# Fitting an antibody Fv to a mixed polar and nonpolar toxin surface

The target, a bacterial toxin, posed two chemical problems at one site. Leucines and phenylalanines offered nonpolar surface to cover, while nearby loops carried charges and amides that would need new partners once a binder displaced their water.

Target sequence: MIDLAKITGFDWDDGNARKNDKHDVSTAEAEQIFFNDPLLLLADGKHSQGESRFHALGKTDEGRTLHITFTLRKAGEKIRVISARDMHRKERKIYEQTT

Starting Fv: VH: EVQLVQSGAEVKKPGASVKVSCKASGYTFTEQYTHWVRQAPGQGLEWIGGIYSKHGDTKYRQKFQGRVTMTADTSTSTVYMELSSLRSEDTAVYYCARGRRYGFDLSGTPALGVWGQGTLVTVSS VL: DVQVTQSPSSLSASVGDRVTITCRSSQSLSEYLLYNALSWYLHKPGKAPQLLIYEASNRASGVPDRFSGSGSGTDFTLTISSLQPEDFATYYCMQSLKAARTFGQGTKVEIK

The two are predicted to dock like this:
Amino acid sequence: MIDLAKITGFDWDDGNARKNDKHDVSTAEAEQIFFNDPLLLLADGKHSQGESRFHALGKTDEGRTLHITFTLRKAGEKIRVISARDMHRKERKIYEQTT
Amino acid sequence: EVQLVQSGAEVKKPGASVKVSCKASGYTFTEQYTHWVRQAPGQGLEWIGGIYSKHGDTKYRQKFQGRVTMTADTSTSTVYMELSSLRSEDTAVYYCARGRRYGFDLSGTPALGVWGQGTLVTVSS
Amino acid sequence: DVQVTQSPSSLSASVGDRVTITCRSSQSLSEYLLYNALSWYLHKPGKAPQLLIYEASNRASGVPDRFSGSGSGTDFTLTISSLQPEDFATYYCMQSLKAARTFGQGTKVEIK
């Protein structure tokens, strides 16, 4: 069980914060979606067996719609972004219908 | 810490419009999705719609589409709900509400954790 | 729209009783989500609604331990383990799977 109330920040290092990382999404943009509405948090049902992975659909401050794959670190207190990219069409449809 | 303060009670005739305000304090207004919910006498809670102030994005329940307009004034941290073509069945207490989102705390994001005090709108001939 | 239906519509109980209210959704509220998109509210006349339970089972801040929520998918339950005089109110579930939120019709709890 994940306790979303324990989260206090983000876990960045060179491995996930690299310049030009994945689809031209900056660390600032990836963080922004967690502070903007609407935010949709999804489980990764098939691939969460060994490492708990989650997905977020949200918007940056400028309205860019992102899909974030993340896990939790530091005893569930930090969001570690694994990948960040623009939403695919199917994801945008779910996001718009659900939010 | 977060408060939503609504405008005062209104009495309207059928066919008129009403505009209810909801002023937020204690957080950055533009990061918040604000919902409107009403309760008519003897009835349950009914979601009307909502607005995300930062981008002006709105969603309305279908039965209110065409009669409701929600707007935001970021300079005053205020959201407005305007309901037109009023009928007697629109008599209700109207609430604004928003999620509990607070810094990094993502818990309760889709739930309505903060509510305004309510605005009674009476529609009578 | 996603519909949610509460049972019972009303009940009478004594202080100290265990009270159970159910909420059933027309669609799963948990299938692909990290959480159950179901919350419970308490509403007293003349007061704004108050969030009790979010994500089906998590107590909101300041809500007494006697309130608990359970369930997943389409079937959800609010339990008051020992009813207190201040618990006289109408209780609502709300789905948040879709942007157009839907409340249950409400359950009025009357204290004998």

All structures and outcomes here were predicted by a model, and none was tested experimentally. Binder residues are marked HC or LC for heavy or light chain, and unmarked residues belong to the toxin. Numbering is sequential along each chain and follows no antibody scheme.

## The heavy-chain loops and the rim of the interface

The first design combined HC R101N and HC F104I in CDR-H3. HC Arg101 had leaned on Phe35, hydrogen-bonded to the Asn36 backbone and formed a salt bridge with Asp37, while HC Phe104 had lain against Ile7 through Phe10 and Phe35. The design was predicted to bind more loosely than the starting Fv, which served as the initial baseline. It could not be placed with confidence. Losing the broad aromatic face may have mattered, but the swaps were not separated.

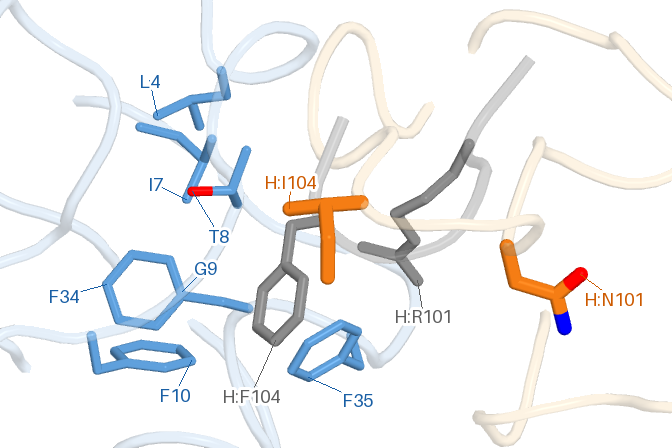
HC F104I and HC R101N near toxin Ile7 through Phe10, Phe34 and Phe35, with old side chains gray, new ones orange and toxin residues blue. These views use one predicted model apiece and draw its polar contacts as dashes; the text goes by what most predictions agree on, which may be fewer bonds.

HC D57N neutralized a CDR-H2 aspartate that had formed a salt bridge with the toxin's Lys59. The calculations indicated that this disfavored complex formation. No reliable geometry emerged, but since asparagine is nearly the same size, the missing charge was the likely cause.

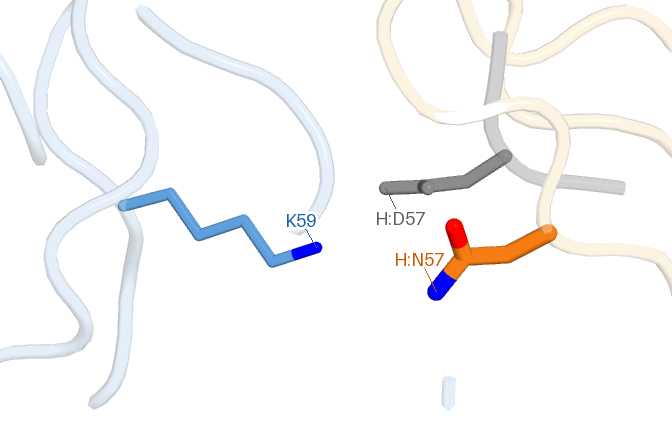
HC D57N beside toxin Lys59.

Next came HC E31N with LC K98S. HC Glu31 had only grazed Phe35, Asn36 and Asp37, and LC Lys98 had brushed Gln97 and Thr98. The pair gave a loss in predicted affinity. The binding mode was uncertain, and such faint original contacts did not explain the result.

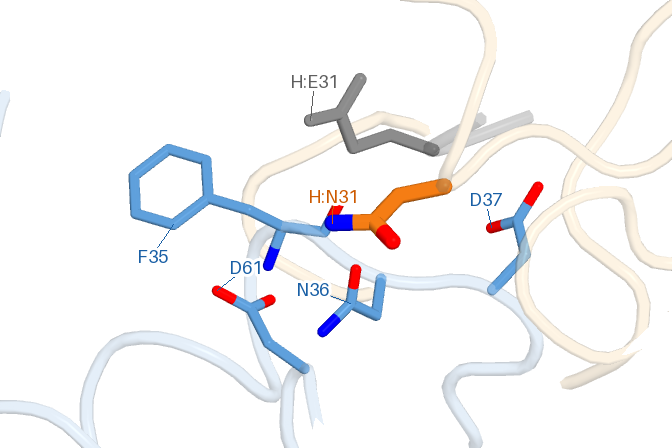
HC E31N, laid onto the earlier design's pose, near toxin Phe35, Asn36, Asp37 and Asp61.

HC Y52K replaced a tyrosine that had rested against Asn36 and Asp37, hydrogen-bonding to the former and to the backbone of the latter. This design was predicted to bind less strongly than the baseline. The model did not settle on a placement. Despite the nearby acid, a flexible lysine was presumably a poor substitute for a rigid ring and its hydroxyl.

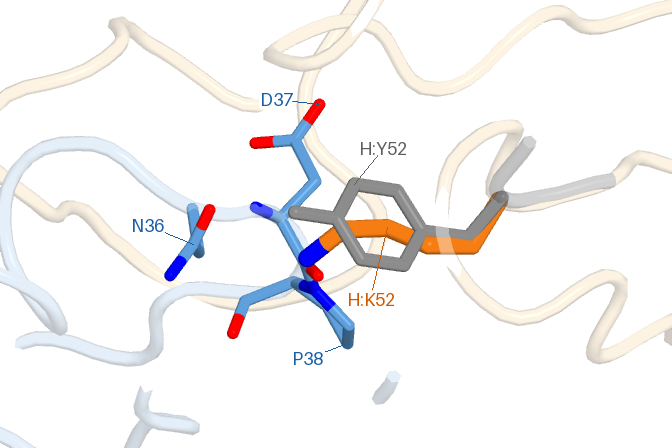
HC Y52K, superimposed on the earlier design's pose, beside toxin Asn36, Asp37 and Pro38.

## Around toxin Asp37 and Asp61

HC Y33I changed a CDR-H1 tyrosine that had touched Asp37 and bonded to it through the main chain. With this swap, the complex was predicted to form more readily, and the design became the baseline. HC Ile33 kept both interactions and also reached Pro38. Elsewhere, HC His55 gained a hydrogen bond to the Thr60 backbone, and HC Arg101 lost its salt bridge. A compact aliphatic side chain probably fitted this loop better than a long ring.

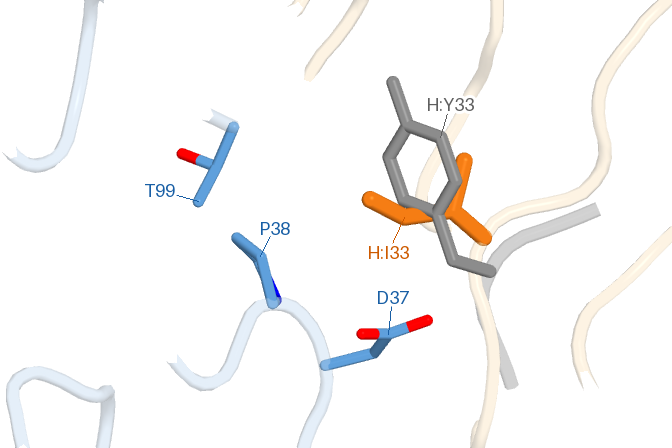
HC Y33I with toxin Asp37, Pro38 and Thr99.

HC H55Y enlarged a histidine that had contacted the toxin's Lys59 and Gly63 and hydrogen-bonded to the backbones of Thr60 and Asp61. By the model's account, it probably impaired binding. The tyrosine retained only the Gly63 contact, and HC Tyr52 lost its hold on Asn36. The smaller imidazole seemed better suited to meeting that stretch of backbone.

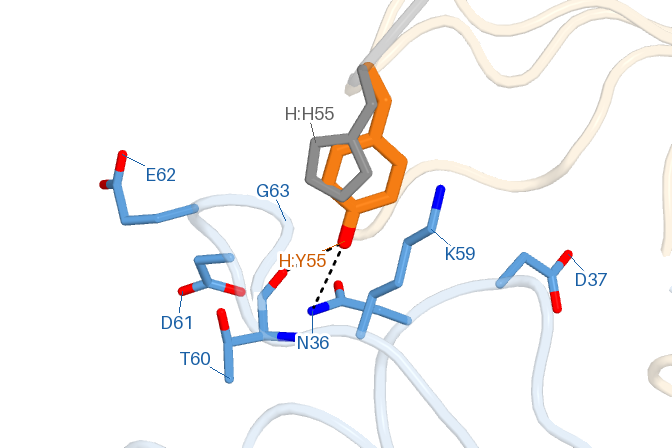
HC H55Y beside toxin Lys59 through Gly63, Asn36 and Asp37.

HC K54Q was paired with LC Y35M. HC Lys54 had linked two toxin loops, with a hydrogen bond to Asn36 and a salt bridge to Asp61, while LC Tyr35 had sat against Leu41. The design was predicted to bind far more loosely, and it yielded no trustworthy pose. Removing the charge opposite Asp61 was a plausible cause, although the lost light-chain ring could have contributed.

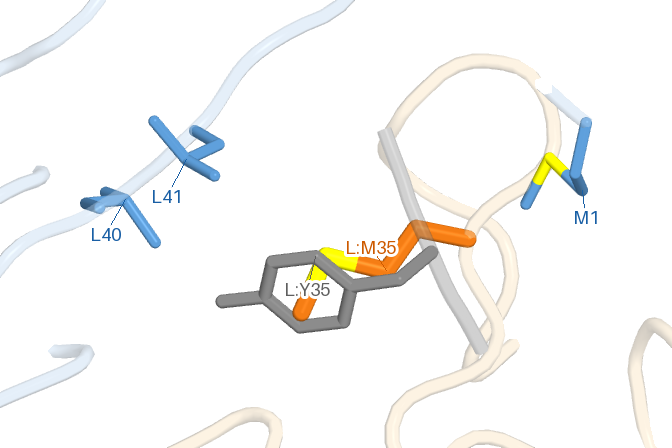
LC Y35M, laid onto the earlier design's pose, near toxin Met1, Leu40 and Leu41.

Another design joined HC I33V to HC G103Y. HC Ile33 had contacted Asp37 and Pro38, whereas HC Gly103 had scarcely reached Phe35. The calculations indicated that the pair disfavored complex formation. Valine held Asp37 but fell short of Pro38, and the tyrosine found no stable partner. New polar contacts elsewhere, including a restored HC Arg101 salt bridge, evidently did not compensate. Either the shorter side chain or the lost glycine flexibility could have been responsible.

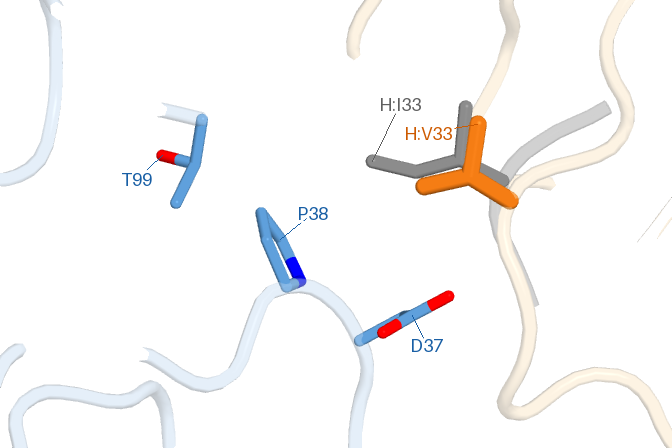
HC I33V with toxin Asp37, Pro38 and Thr99.

HC Q32K put a positive charge where glutamine had made only glancing contact with Asp37. It brought a gain in predicted affinity and joined HC Y33I in the baseline. The lysine lay against Asp37 and formed a salt bridge with it, while HC Glu31 gained contact with Phe35 and a main-chain hydrogen bond to Asp37. This closer grip by CDR-H1 apparently outweighed the loss of the HC Tyr52 hydrogen bonds.

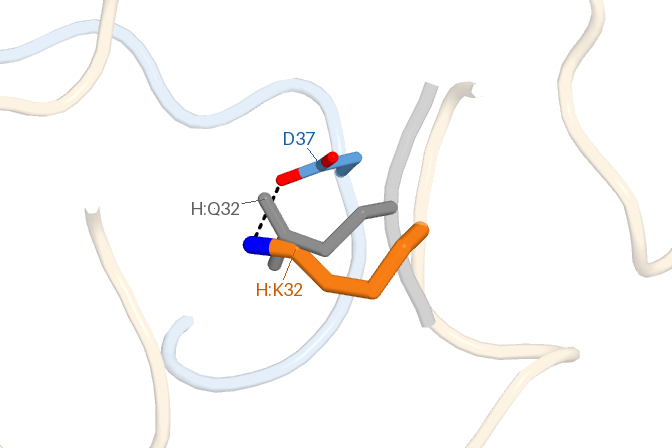
HC Q32K beside toxin Asp37.

HC I33N then placed a polar amide where isoleucine had covered Asp37 and Pro38. The complex was predicted to form much less readily. Asparagine still touched Asp37, but the main-chain hydrogen bond and the Pro38 contact disappeared, as did the HC Lys32 salt bridge. Nonpolar packing here may have helped hold the neighboring lysine in register.

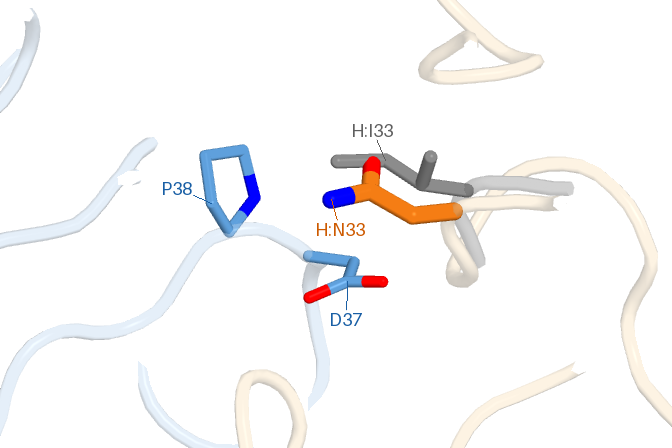
HC I33N beside toxin Asp37 and Pro38.

HC I33Y returned the original tyrosine to that same spot against Asp37 and Pro38, now with HC Lys32 next door. The prediction was that it greatly impaired binding. Tyrosine kept the direct contacts, even Pro38, so touching that proline could not alone explain the preference for isoleucine. However, HC Lys32 lost its salt bridge, and HC Glu31 lost its contacts with Phe35 and Asp37. The bulky ring probably displaced its neighbors.

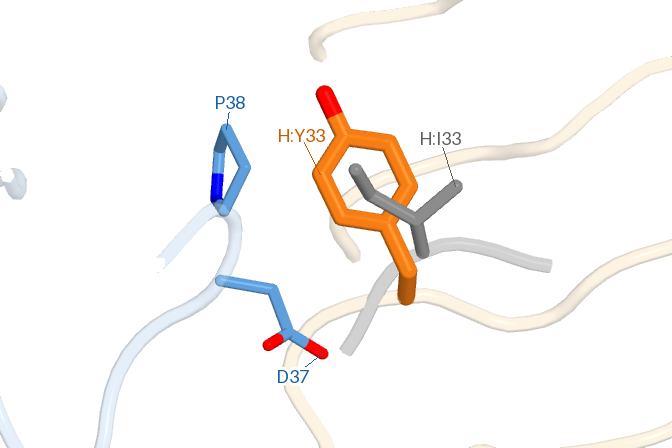
HC I33Y beside toxin Asp37 and Pro38.

HC E31N was next made alone, replacing a glutamate that by now rested on Phe35 and shared a main-chain hydrogen bond with Asp37. The design was expected to bind less strongly than the baseline. Asparagine kept that bond, touched Asn36 and bonded to the Phe35 backbone. HC Lys32 also bonded to that backbone but gave up its salt bridge, suggesting that the added hydrogen bonds were worth less than the charge pair.

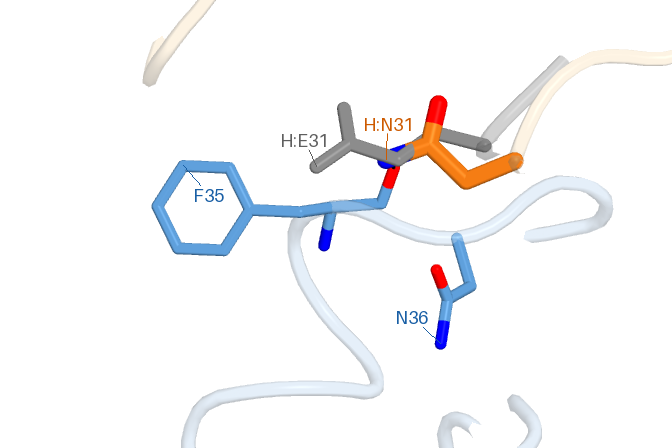
HC E31N near toxin Phe35 and Asn36.

## The toxin's termini and central loops

LC S57W introduced a large ring in CDR-L2, where serine had made no lasting contact with the toxin. The design was predicted to bind about as tightly as the baseline, and the swap was not kept. Tryptophan reached Met1, but contact with a potentially mobile chain end probably offered little.

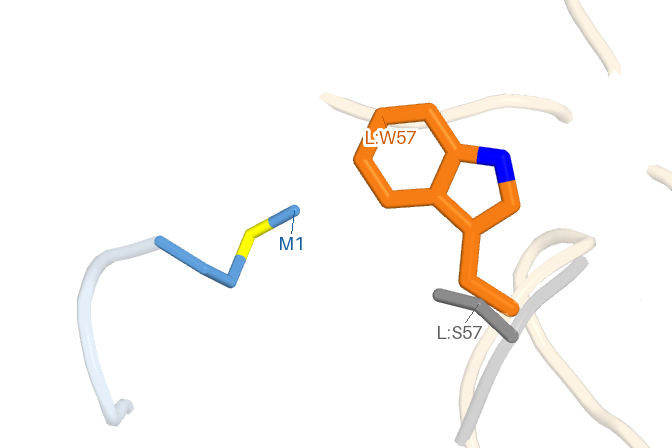
LC S57W beside toxin Met1.

HC K54R came with LC A100P. HC Lys54 had been lying against Asp61 in a salt bridge, and LC Ala100 had no consistent toxin partner. The calculations indicated that the pair favored complex formation, and both entered the baseline. Arginine held Asp61 while also hydrogen-bonding to Asn36, and proline made no steady contact. HC Ile33, HC His35 and HC Trp47 gathered around Thr99, while some contacts lapsed, including that of HC Ile33 with Pro38. The guanidinium may have spanned the two loops better, or proline may have stiffened CDR-L3, but neither swap was tested alone.

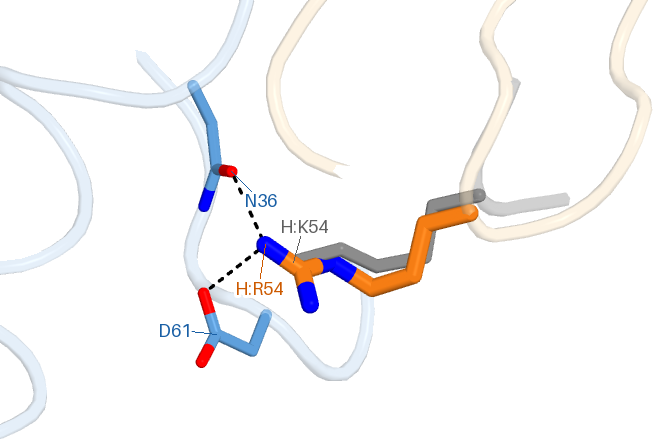
HC K54R with toxin Asn36 and Asp61.

HC R101Q replaced an arginine whose only contact in this baseline was a hydrogen bond to the Phe34 backbone. Predicted affinity was about level, so the baseline stood. Glutamine made the same bond, which suggested that a neutral donor sufficed here, perhaps because HC Lys32 already paired with Asp37.

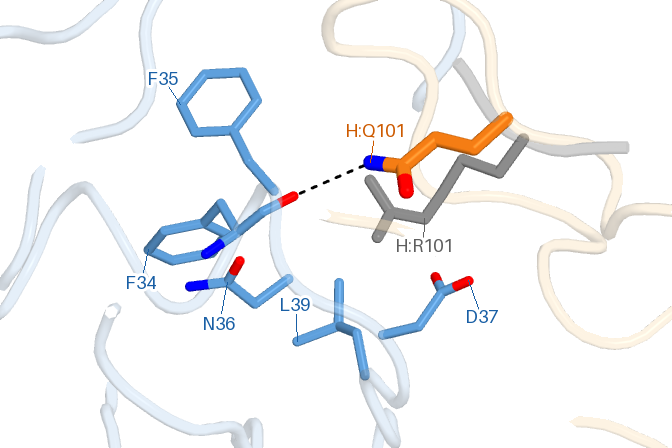
HC R101Q near toxin Phe34 through Asp37 and Leu39.

## The interface as a whole

The best design carried HC Q32K, HC Y33I, HC K54R and LC A100P. Its predicted binding ranked far above that of the starting Fv, and its interface was modelled with confidence.

Its sequence: VH: EVQLVQSGAEVKKPGASVKVSCKASGYTFTEKITHWVRQAPGQGLEWIGGIYSRHGDTKYRQKFQGRVTMTADTSTSTVYMELSSLRSEDTAVYYCARGRRYGFDLSGTPALGVWGQGTLVTVSS VL: DVQVTQSPSSLSASVGDRVTITCRSSQSLSEYLLYNALSWYLHKPGKAPQLLIYEASNRASGVPDRFSGSGSGTDFTLTISSLQPEDFATYYCMQSLKAPRTFGQGTKVEIK

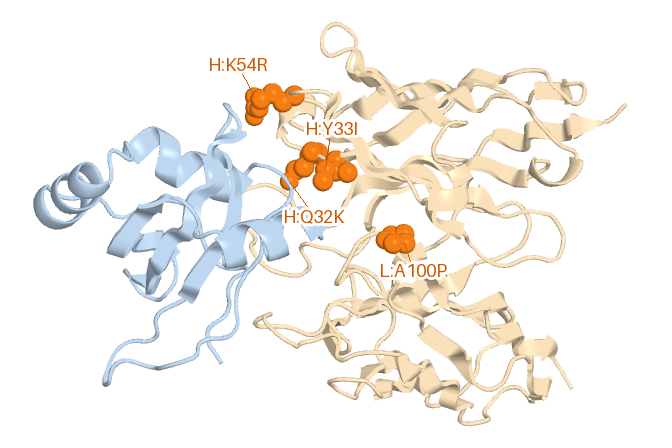
The whole final complex, with the toxin pale blue, the binder pale orange and side chains that differ from the start as orange spheres.

The predictions favored positive charges facing two toxin aspartates, with HC Lys32 opposite Asp37 and HC Arg54 opposite Asp61. At HC position 33 they favored a medium-sized nonpolar side chain, isoleucine, over either an amide or a large ring. They also preferred to keep HC Glu31, HC Tyr52, HC His55 and HC Asp57, although the last had no steady contact in the final model. HC position 101 accepted either arginine or glutamine as a hydrogen-bond donor.

The modelled nonpolar interface rested on HC Phe104 and HC Leu106 around Ile7, Phe34 and Phe35, and on LC Tyr32 through LC Tyr35 along Leu40 to Ala43, though none of these binder residues was varied alone. The changes to avoid, on these predictions, were those that broke a charge pair with no other partner to take over, or that disturbed CDR-H1 along the Asp37 loop, even when they added hydrogen bonds.